Substitutions in an antibody Fv against a Sulfobacillus DUF393 protein

The target is a DUF393 domain-containing protein from Sulfobacillus, possibly just one domain of it.

Target sequence: MENDSSIVVFYDEDCPACQIAVKQWKGCDEDKQLTFTSCRMPQSQQIVGDKAVDEIHVVRQGTVYSGVAALLEIYRRLPRLRYILWILLVARALGLADPLYRWFAKNRMVLGQLVK

Starting Fv, numbered sequentially along each chain: VH: EVQLVESGPALVKPTQTLTLTCSFSGFSLSKSGVLISWIRQPPGKALEWLALIDVGTNNKYITYSSSLKTRLTISKDTSKSQVVLTMTNMDPVDTATYYCAREEVYYENFAWYLGLWGRGTLVTVSS VL: QPVLTQPPSASGTPGQRVTISCSGSSSIDDYNYISWYQQVPGTAPKLLIYGNSNRPSGVPDRFSGSKSATSASLAISGLQSEDEADYYCAALPHSPDEPVVFGGGTKLTVL

Structure prediction before any mutation:
Amino acid sequence: MENDSSIVVFYDEDCPACQIAVKQWKGCDEDKQLTFTSCRMPQSQQIVGDKAVDEIHVVRQGTVYSGVAALLEIYRRLPRLRYILWILLVARALGLADPLYRWFAKNRMVLGQLVK
Amino acid sequence: EVQLVESGPALVKPTQTLTLTCSFSGFSLSKSGVLISWIRQPPGKALEWLALIDVGTNNKYITYSSSLKTRLTISKDTSKSQVVLTMTNMDPVDTATYYCAREEVYYENFAWYLGLWGRGTLVTVSS
Amino acid sequence: QPVLTQPPSASGTPGQRVTISCSGSSSIDDYNYISWYQQVPGTAPKLLIYGNSNRPSGVPDRFSGSKSATSASLAISGLQSEDEADYYCAALPHSPDEPVVFGGGTKLTVL
Repeated sequence: MENDSSIVVFYDEDCPACQIAVKQWKGCDEDKQLTFTSCRMPQSQQIVGDKAVDEIHVVRQGTVYSGVAALLEIYRRLPRLRYILWILLVARALGLADPLYRWFAKNRMVLGQLVK
Repeated sequence: EVQLVESGPALVKPTQTLTLTCSFSGFSLSKSGVLISWIRQPPGKALEWLALIDVGTNNKYITYSSSLKTRLTISKDTSKSQVVLTMTNMDPVDTATYYCAREEVYYENFAWYLGLWGRGTLVTVSS
Repeated sequence: QPVLTQPPSASGTPGQRVTISCSGSSSIDDYNYISWYQQVPGTAPKLLIYGNSNRPSGVPDRFSGSKSATSASLAISGLQSEDEADYYCAALPHSPDEPVVFGGGTKLTVL
């Protein structure tokens, strides 16, 4: 089944840092496992809710993942960025998943400036 | 019963502006999550997508066919449960049956499709 | 600009299995999902297949769809005279700021 592992990433189209992250993910998605759509679209909000602007959401086979869980789903599919998956998995194993996610959320504007 | 009904003139003269209305029944346009597309089909020819609009929110999501975008305007009137398509500078080659259709999404993989179609309205452009 | 190509015609006899192909240009991969529509002459198109392979309620299980990479296929098994119609594939984007793409259509004749 070609699309068993495919996911849909819901991102904030109005967030420049989010746009940069999506561009990097698209560039690393060699197997075309990721599809991207705006979390601000009305149909998106029916699936992931109006709080989707506060954290990233991913849908896989009807299941909604958010925050760190969504990032794990994304990075599992990006071989070139496997070091980020490792960081997230270690942080989760050590109980640090929430602080790491909050760090990314706080730094998303700064990260956008650095990668420009 | 949920349905879409296209309405407009059956005959237009060349250079005139065509105005088509897609009227809804059986579902509300006041809520988010409704995308409406217009599609046309010249007699004996293939389907051609024209435009779409998000009718459940503001007009942020409006998209036109690249080949026709200078001639097309799509708008909505949620109080009347209607979408309106305007096409300027009509020509005999624009003779076609015009359909409106509702886009629907399958949430398991977010696949979009045209699940509900109107019956279509034939518009003939005379000389 | 994405393009979907279908053979202009297909034919079969009752009881046969017929397939209709839908080939996309490389840019169609960004859409991921194909839907199929049946149009009996003089009527509006009707949804047959969505999400590459899903059948809506009311569509017989003899209709099936599949997709690989840039190519999709509609299969009709146990062909019946009522299956004589035009068949269109379409790709709808996940973002509404991209266009909807239709194939050129395939006229299926039941001999």

The structures and effects described here come from a structural model, so they are plausible predictions that have not been checked by measurement.

Mutant 1. We begin with light-chain N52Y in CDR-L2, where Asn52 has no lasting contact with the target. The result is a predicted loss. The model cannot place this mutant on the target with confidence, and since the asparagine had no contact to give up, the contacts do not tell us why.

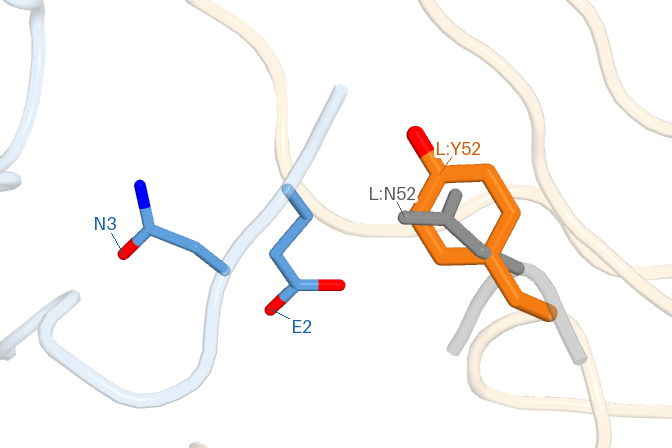
Light-chain N52Y near target Glu2 and Asn3, with the old side chain in gray, the new one in orange and target residues in blue. Throughout, dashed lines are the polar contacts of just the one model drawn; the text goes by what most predictions agree on, which may be fewer bonds.

Mutant 2. Here heavy-chain L35M joins light-chain N32Q/P96F. Heavy-chain Leu35 grazes target Gln43, light-chain Asn32 hydrogen-bonds to target Thr35, and light-chain Pro96 rests against target Met41. This mutant comes out behind the parent sequence in the prediction, with no reliable pose. A longer amide might miss its partner, or a phenyl ring might crowd the methionine, but we cannot separate the three effects.

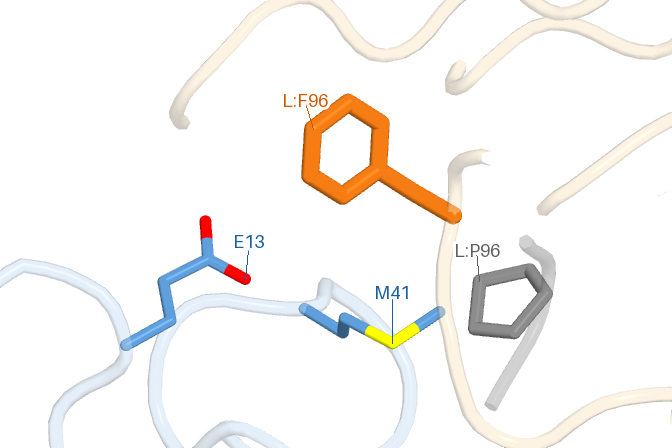
Light-chain P96F with target Glu13 and Met41.

Mutant 3. Now take light-chain P96L alone, replacing the CDR-L3 proline that lies against target Met41. It is expected to hurt, and the binding position becomes uncertain. Leucine is a reasonable chemical partner for methionine, so the trouble may be its longer reach in a tight space.

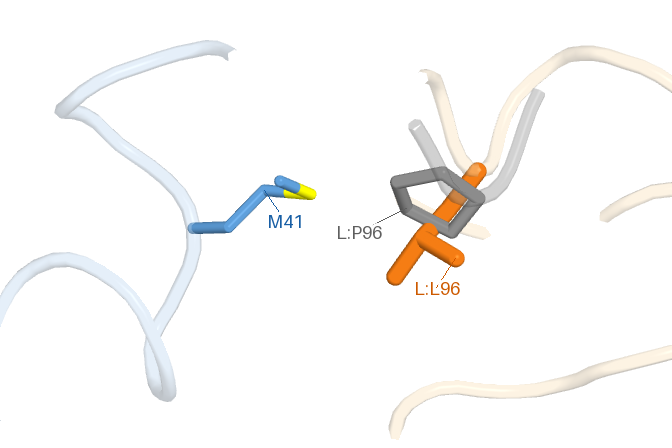
Light-chain P96L beside target Met41.

Mutant 4. Heavy-chain Y107F removes the hydroxyl from a CDR-H3 tyrosine that leans on target Ile47. By the score, it is inferior to the parent sequence, and no dependable pose emerges. The hydroxyl had no evident hydrogen bond to the target, so the contacts leave this result unexplained.

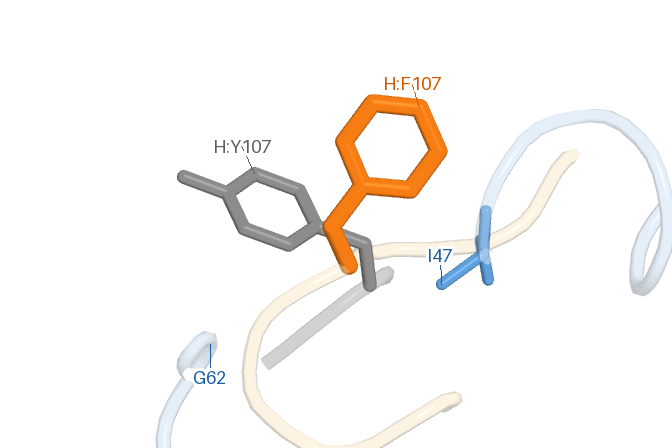
Heavy-chain Y107F with target Ile47 and Gly62.

Mutant 5. Back in CDR-L3, we have light-chain H94M. His94 sits against target Thr35 and makes a backbone hydrogen bond to target Thr37, both on a strand or at its start. The mutant falls behind in the prediction, and the model is unsure where it binds. Perhaps a flexible, nonpolar methionine does little to hold the loop against these threonines.

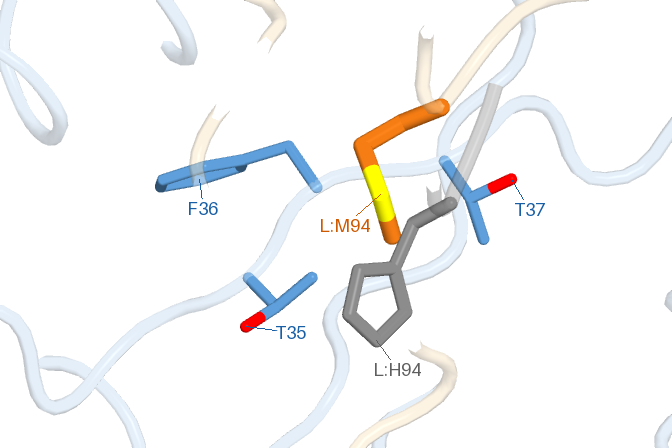
Light-chain H94M with target Thr35, Phe36 and Thr37.

Mutant 6. Light-chain H94Y replaces the same histidine, the partner of target Thr35 and Thr37, with a larger ring. The prediction is essentially level, so we keep the parent sequence. Tyr94 reproduces both contacts, and heavy-chain Tyr107 picks up packing against target Gln43. Another flat side chain with a polar group can apparently do the histidine's job.

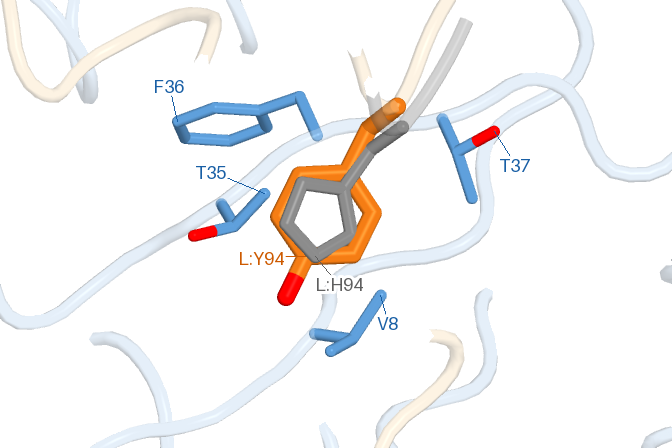
Light-chain H94Y with target Val8, Thr35, Phe36 and Thr37.

Mutant 7. Consider heavy-chain F110K. Phe110, in CDR-H3, nestles among target Val8, Phe10, Thr37, Met41, Gln43, Ser44 and Ile47, where strands meet a helix. We get a predicted loss and no trustworthy pose. The likely reason is that lysine brings a charge into a largely hydrophobic pocket and lacks the broad ring that fills it.

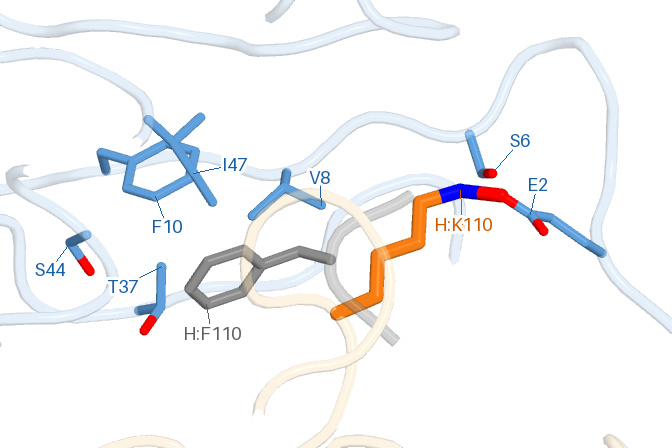
Heavy-chain F110K with target residues including Val8, Phe10, Thr37, Ser44 and Ile47.

Mutant 8. This one combines heavy-chain G33A/W112F with light-chain H94F. Heavy-chain Gly33 makes a backbone hydrogen bond to target Gln43, heavy-chain Trp112 covers target Met41 and Gln43, and light-chain His94 meets target Thr35 and Thr37. The combination comes out far behind in the prediction, and the model finds no convincing placement. Disturbing three contacting loops at once may be too much, though no single substitution can take the blame.

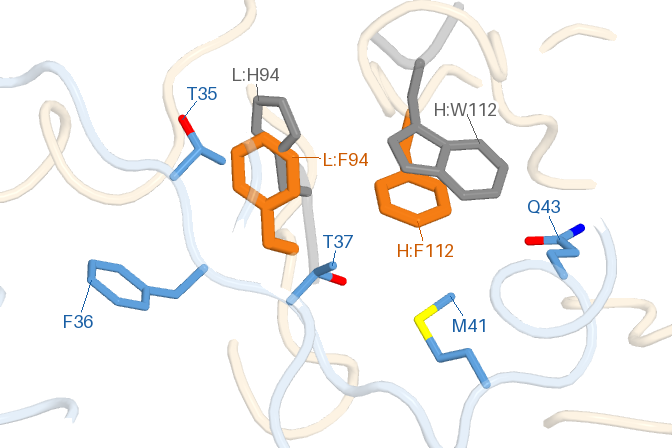
Light-chain H94F and heavy-chain W112F with target Thr35, Phe36, Thr37, Met41 and Gln43.

Mutant 9. Next, heavy-chain S32L/L35Q comes with light-chain D29E. Heavy-chain Ser32 has a backbone hydrogen bond to target Gln46, heavy-chain Leu35 brushes target Gln43, and light-chain Asp29 lies against target Lys32. By the score, this is about even with the parent sequence, which stays. Heavy-chain Leu32 trades the hydrogen bond for packing on Gln46, heavy-chain Gln35 remains marginal, and light-chain Glu29 holds no steady contact. These differences may cancel, or each may matter little.

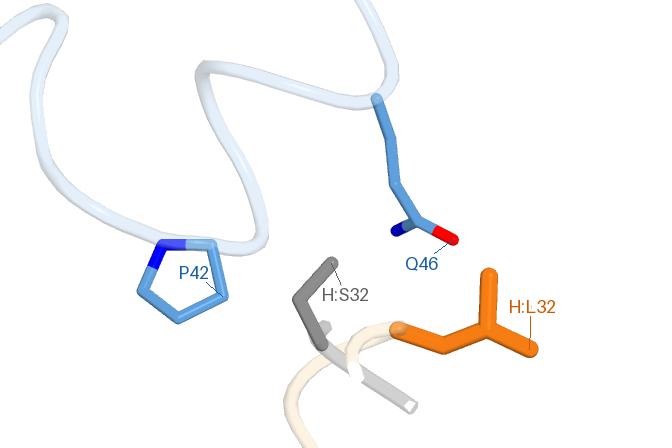
Heavy-chain S32L with target Pro42 and Gln46.

Mutant 10. Heavy-chain V34Y enlarges a CDR-H1 valine that only skims target Gln43. The substitution is expected to hurt, and it leaves the pose in doubt. A large ring could distort the loop beside the target helix, although so faint a contact offers little evidence.

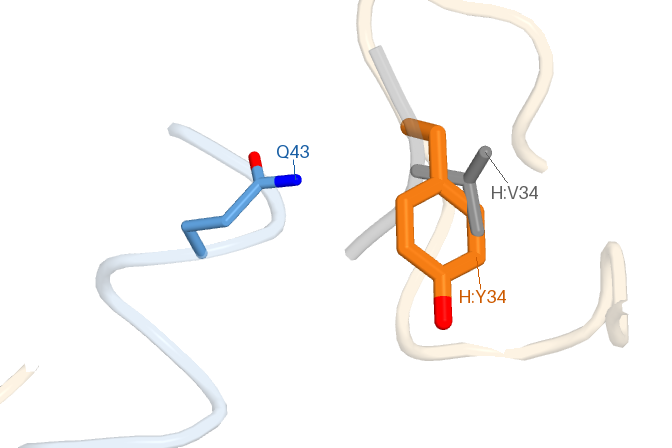
Heavy-chain V34Y near target Gln43.

Mutant 11. Heavy-chain F110Y adds a hydroxyl to the ring seated among target Val8, Phe10, Ile47 and their neighbors. It proves inferior by the score, with no well-defined placement. Read alongside the lysine result, this suggests a snug pocket that disfavors a polar tip, even on an aromatic ring.

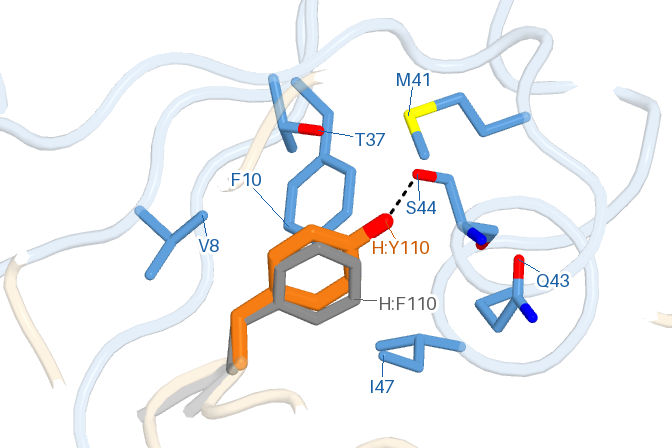
Heavy-chain F110Y with target Val8, Phe10, Thr37, Met41, Gln43, Ser44 and Ile47.

Mutant 12. Now heavy-chain E108Y accompanies light-chain H94N/D97S. Heavy-chain Glu108 lies against target Gln61 and pairs its backbone with target Gly62. Light-chain His94 contacts target Thr35 and Thr37, while light-chain Asp97 has no regular partner. This is a predicted gain, and the mutant becomes the parent sequence. The Fv shifts on the target. Heavy-chain Tyr108 keeps the Gln61 packing without the Gly62 bond, and heavy-chain Leu35 reaches target Pro42. In the light chain, Asn94 packs against Thr37 and pairs backbones with target Ser38, and Ser97 grazes target Glu13. Light-chain Asn32 now rests on Thr35 and hydrogen-bonds to the backbone of target Phe36. A closer fit along the strand may contribute, as may removing an acid near Glu13, but the credit belongs to the set.

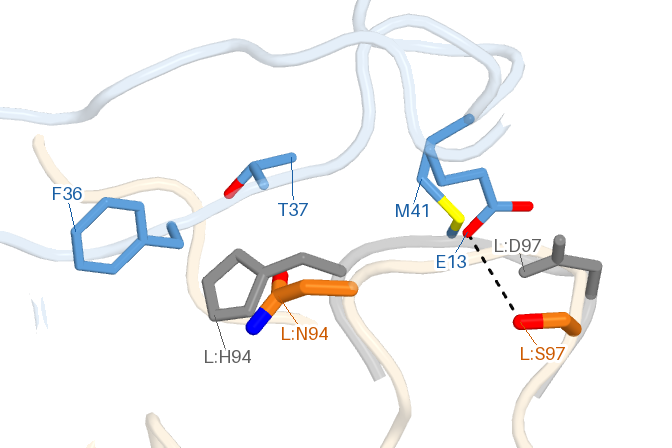
Light-chain H94N/D97S, with the two binder models superimposed, near target Glu13, Phe36, Thr37 and Met41.

Mutant 13. On that background, heavy-chain Y106T shrinks a CDR-H3 tyrosine that has no stable target contact. It comes out ahead in the prediction, and we carry it forward. Thr106 itself only brushes target Ile47, but its neighbor, heavy-chain Val105, now packs against that isoleucine. The benefit may therefore be indirect, with the smaller, branched side chain letting the loop settle onto the helix.

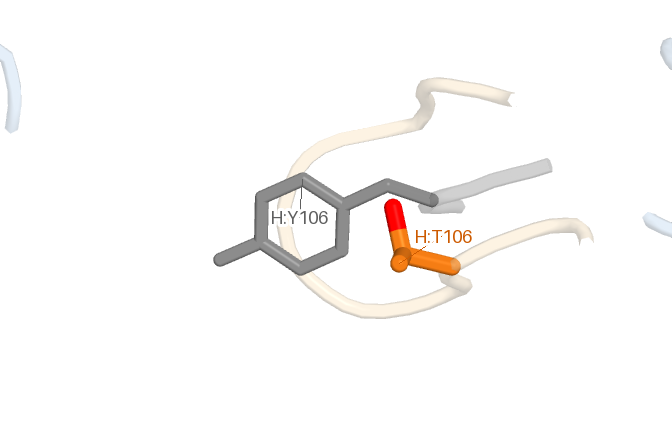
Heavy-chain Y106T, with the two binder models superimposed and no target residue near enough to be drawn.

Mutant 14. Heavy-chain L35F replaces a leucine that by now lies against both target Pro42 and Gln43. The model returns a predicted loss, so leucine stays. Phe35 touches the same two residues, which suggests that the stiff ring adds bulk without finding more useful surface.

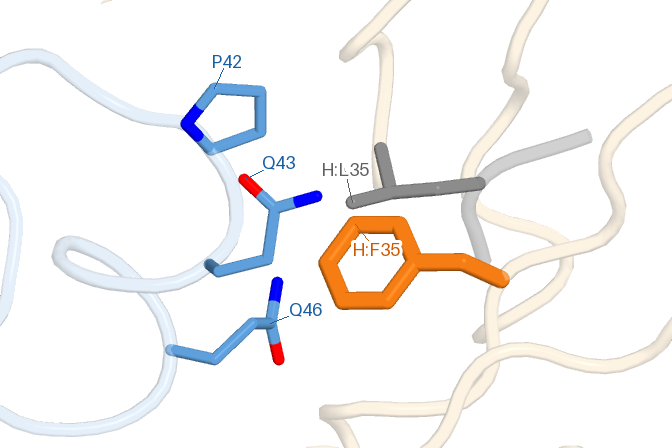
Heavy-chain L35F with target Pro42, Gln43 and Gln46.

Mutant 15. Light-chain P93H alters a CDR-L3 proline in faint contact with target Met41. This mutant is inferior by the score. His93 makes the same faint contact, so the interface offers no explanation, though proline may be helping to shape the loop.

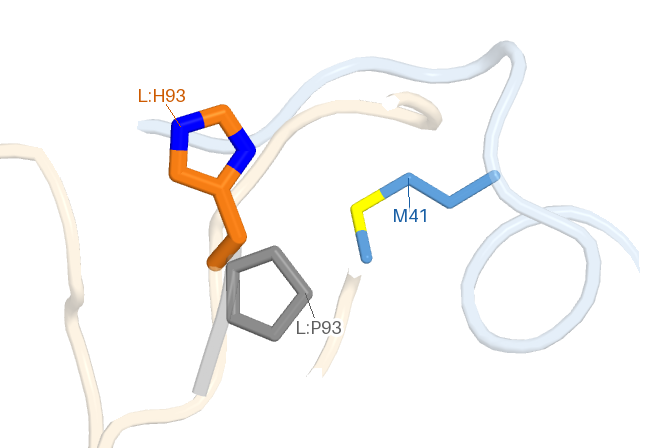
Light-chain P93H beside target Met41.

Mutant 16. Light-chain P96A trims the proline that, in the shifted pose, rests on target Arg40 and Met41. It is expected to help, and it enters the parent sequence. Ala96 keeps both contacts and adds a backbone hydrogen bond to target Glu13. Elsewhere, light-chain Tyr33 hydrogen-bonds to target Glu2, and light-chain Leu92 packs against target Met41 and Gln43. Heavy-chain Trp112 lets go of those two residues, and light-chain Asn32 loses its bond to target Phe36. Alanine has a backbone NH, which proline lacks, and that probably allows the Glu13 bond. Leucine and phenylalanine have one too, but they are bulkier and were tried before the pose shifted, so small size may matter as well.

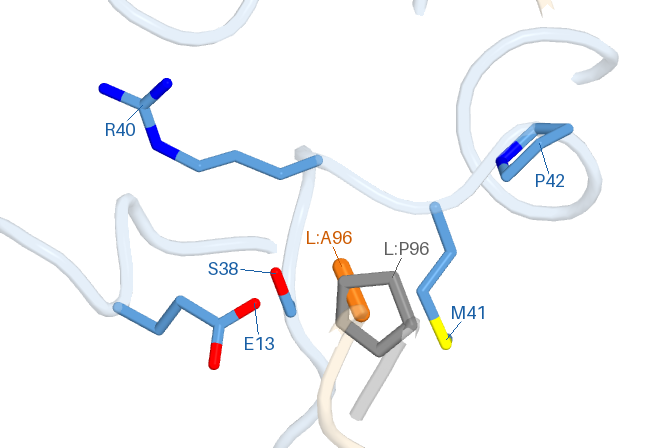
Light-chain P96A with target Glu13, Ser38, Arg40, Met41 and Pro42.

Mutant 17. Heavy-chain G33K puts a long side chain on a glycine that now just skims target Gln46. It comes out behind in the prediction, and we keep the parent sequence. Yet Lys33 packs against Gln46 and hydrogen-bonds to the backbone of target Gln45, while heavy-chain Tyr61 gains a hydrogen bond to target Asp50. The added contacts do not account for the loss; giving up glycine's backbone freedom may cost more than they return.

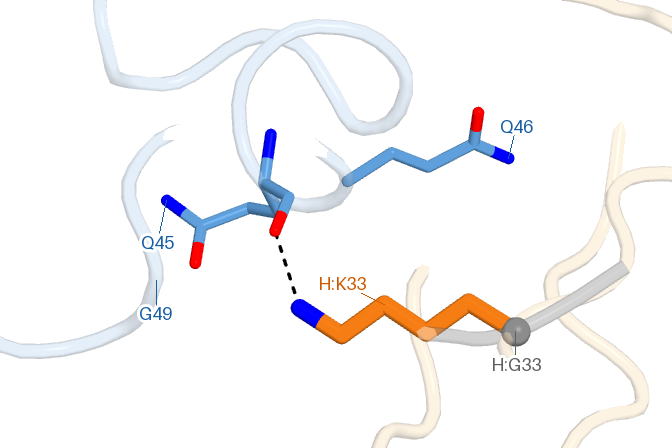
Heavy-chain G33K with target Gln45, Gln46 and Gly49.

The best design overall is mutant 16, carrying heavy-chain Y106T/E108Y and light-chain H94N/P96A/D97S. It comes out far ahead of the starting Fv in the prediction, with a confidently modelled interface.

Final sequence: VH: EVQLVESGPALVKPTQTLTLTCSFSGFSLSKSGVLISWIRQPPGKALEWLALIDVGTNNKYITYSSSLKTRLTISKDTSKSQVVLTMTNMDPVDTATYYCAREEVTYYNFAWYLGLWGRGTLVTVSS VL: QPVLTQPPSASGTPGQRVTISCSGSSSIDDYNYISWYQQVPGTAPKLLIYGNSNRPSGVPDRFSGSKSATSASLAISGLQSEDEADYYCAALPNSASEPVVFGGGTKLTVL

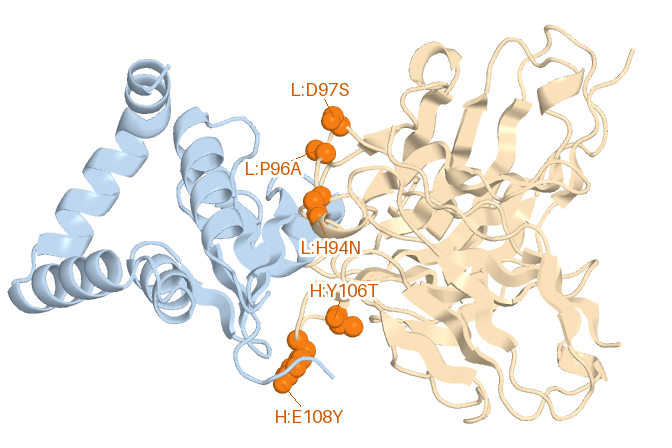
The whole final complex, with the target in pale blue, the binder in pale orange and side chains that differ from the start as orange spheres.

So what does this target want? The predictions favor a plain phenyl ring at heavy-chain 110, filling the pocket lined by target Val8, Phe10, Thr37, Gln43, Ser44 and Ile47. Along the target helix from Pro42 to Ile47, they favor aliphatic packing from heavy-chain Leu35, Leu52 and Val105 and light-chain Leu92. Hydrogen bonds from heavy-chain Ser32, Tyr61 and Glu103 engage that helix's glutamines. Heavy-chain Tyr107 covers Ile47, with a small threonine preceding it, and heavy-chain Tyr108, in the final model, pairs backbones with target Gln61 and Gly62.

For the light chain, the predictions favor a compact CDR-L3 rich in hydrogen-bonding groups. Asn94 follows the target strand from Phe36 to Ser38, Ser95 and the backbone of Ala96 engage target Glu13, and Ala96 rests on target Arg40 and Met41. From CDR-L1, Tyr33 reaches target Glu2.

The predictions advise against a charge or hydroxyl at heavy-chain 110, removing the hydroxyl at heavy-chain 107, and extra bulk at heavy-chain 33, 34 or 35. In the light chain, they disfavor tyrosine at 52, histidine at 93, methionine at 94 and large side chains at 96.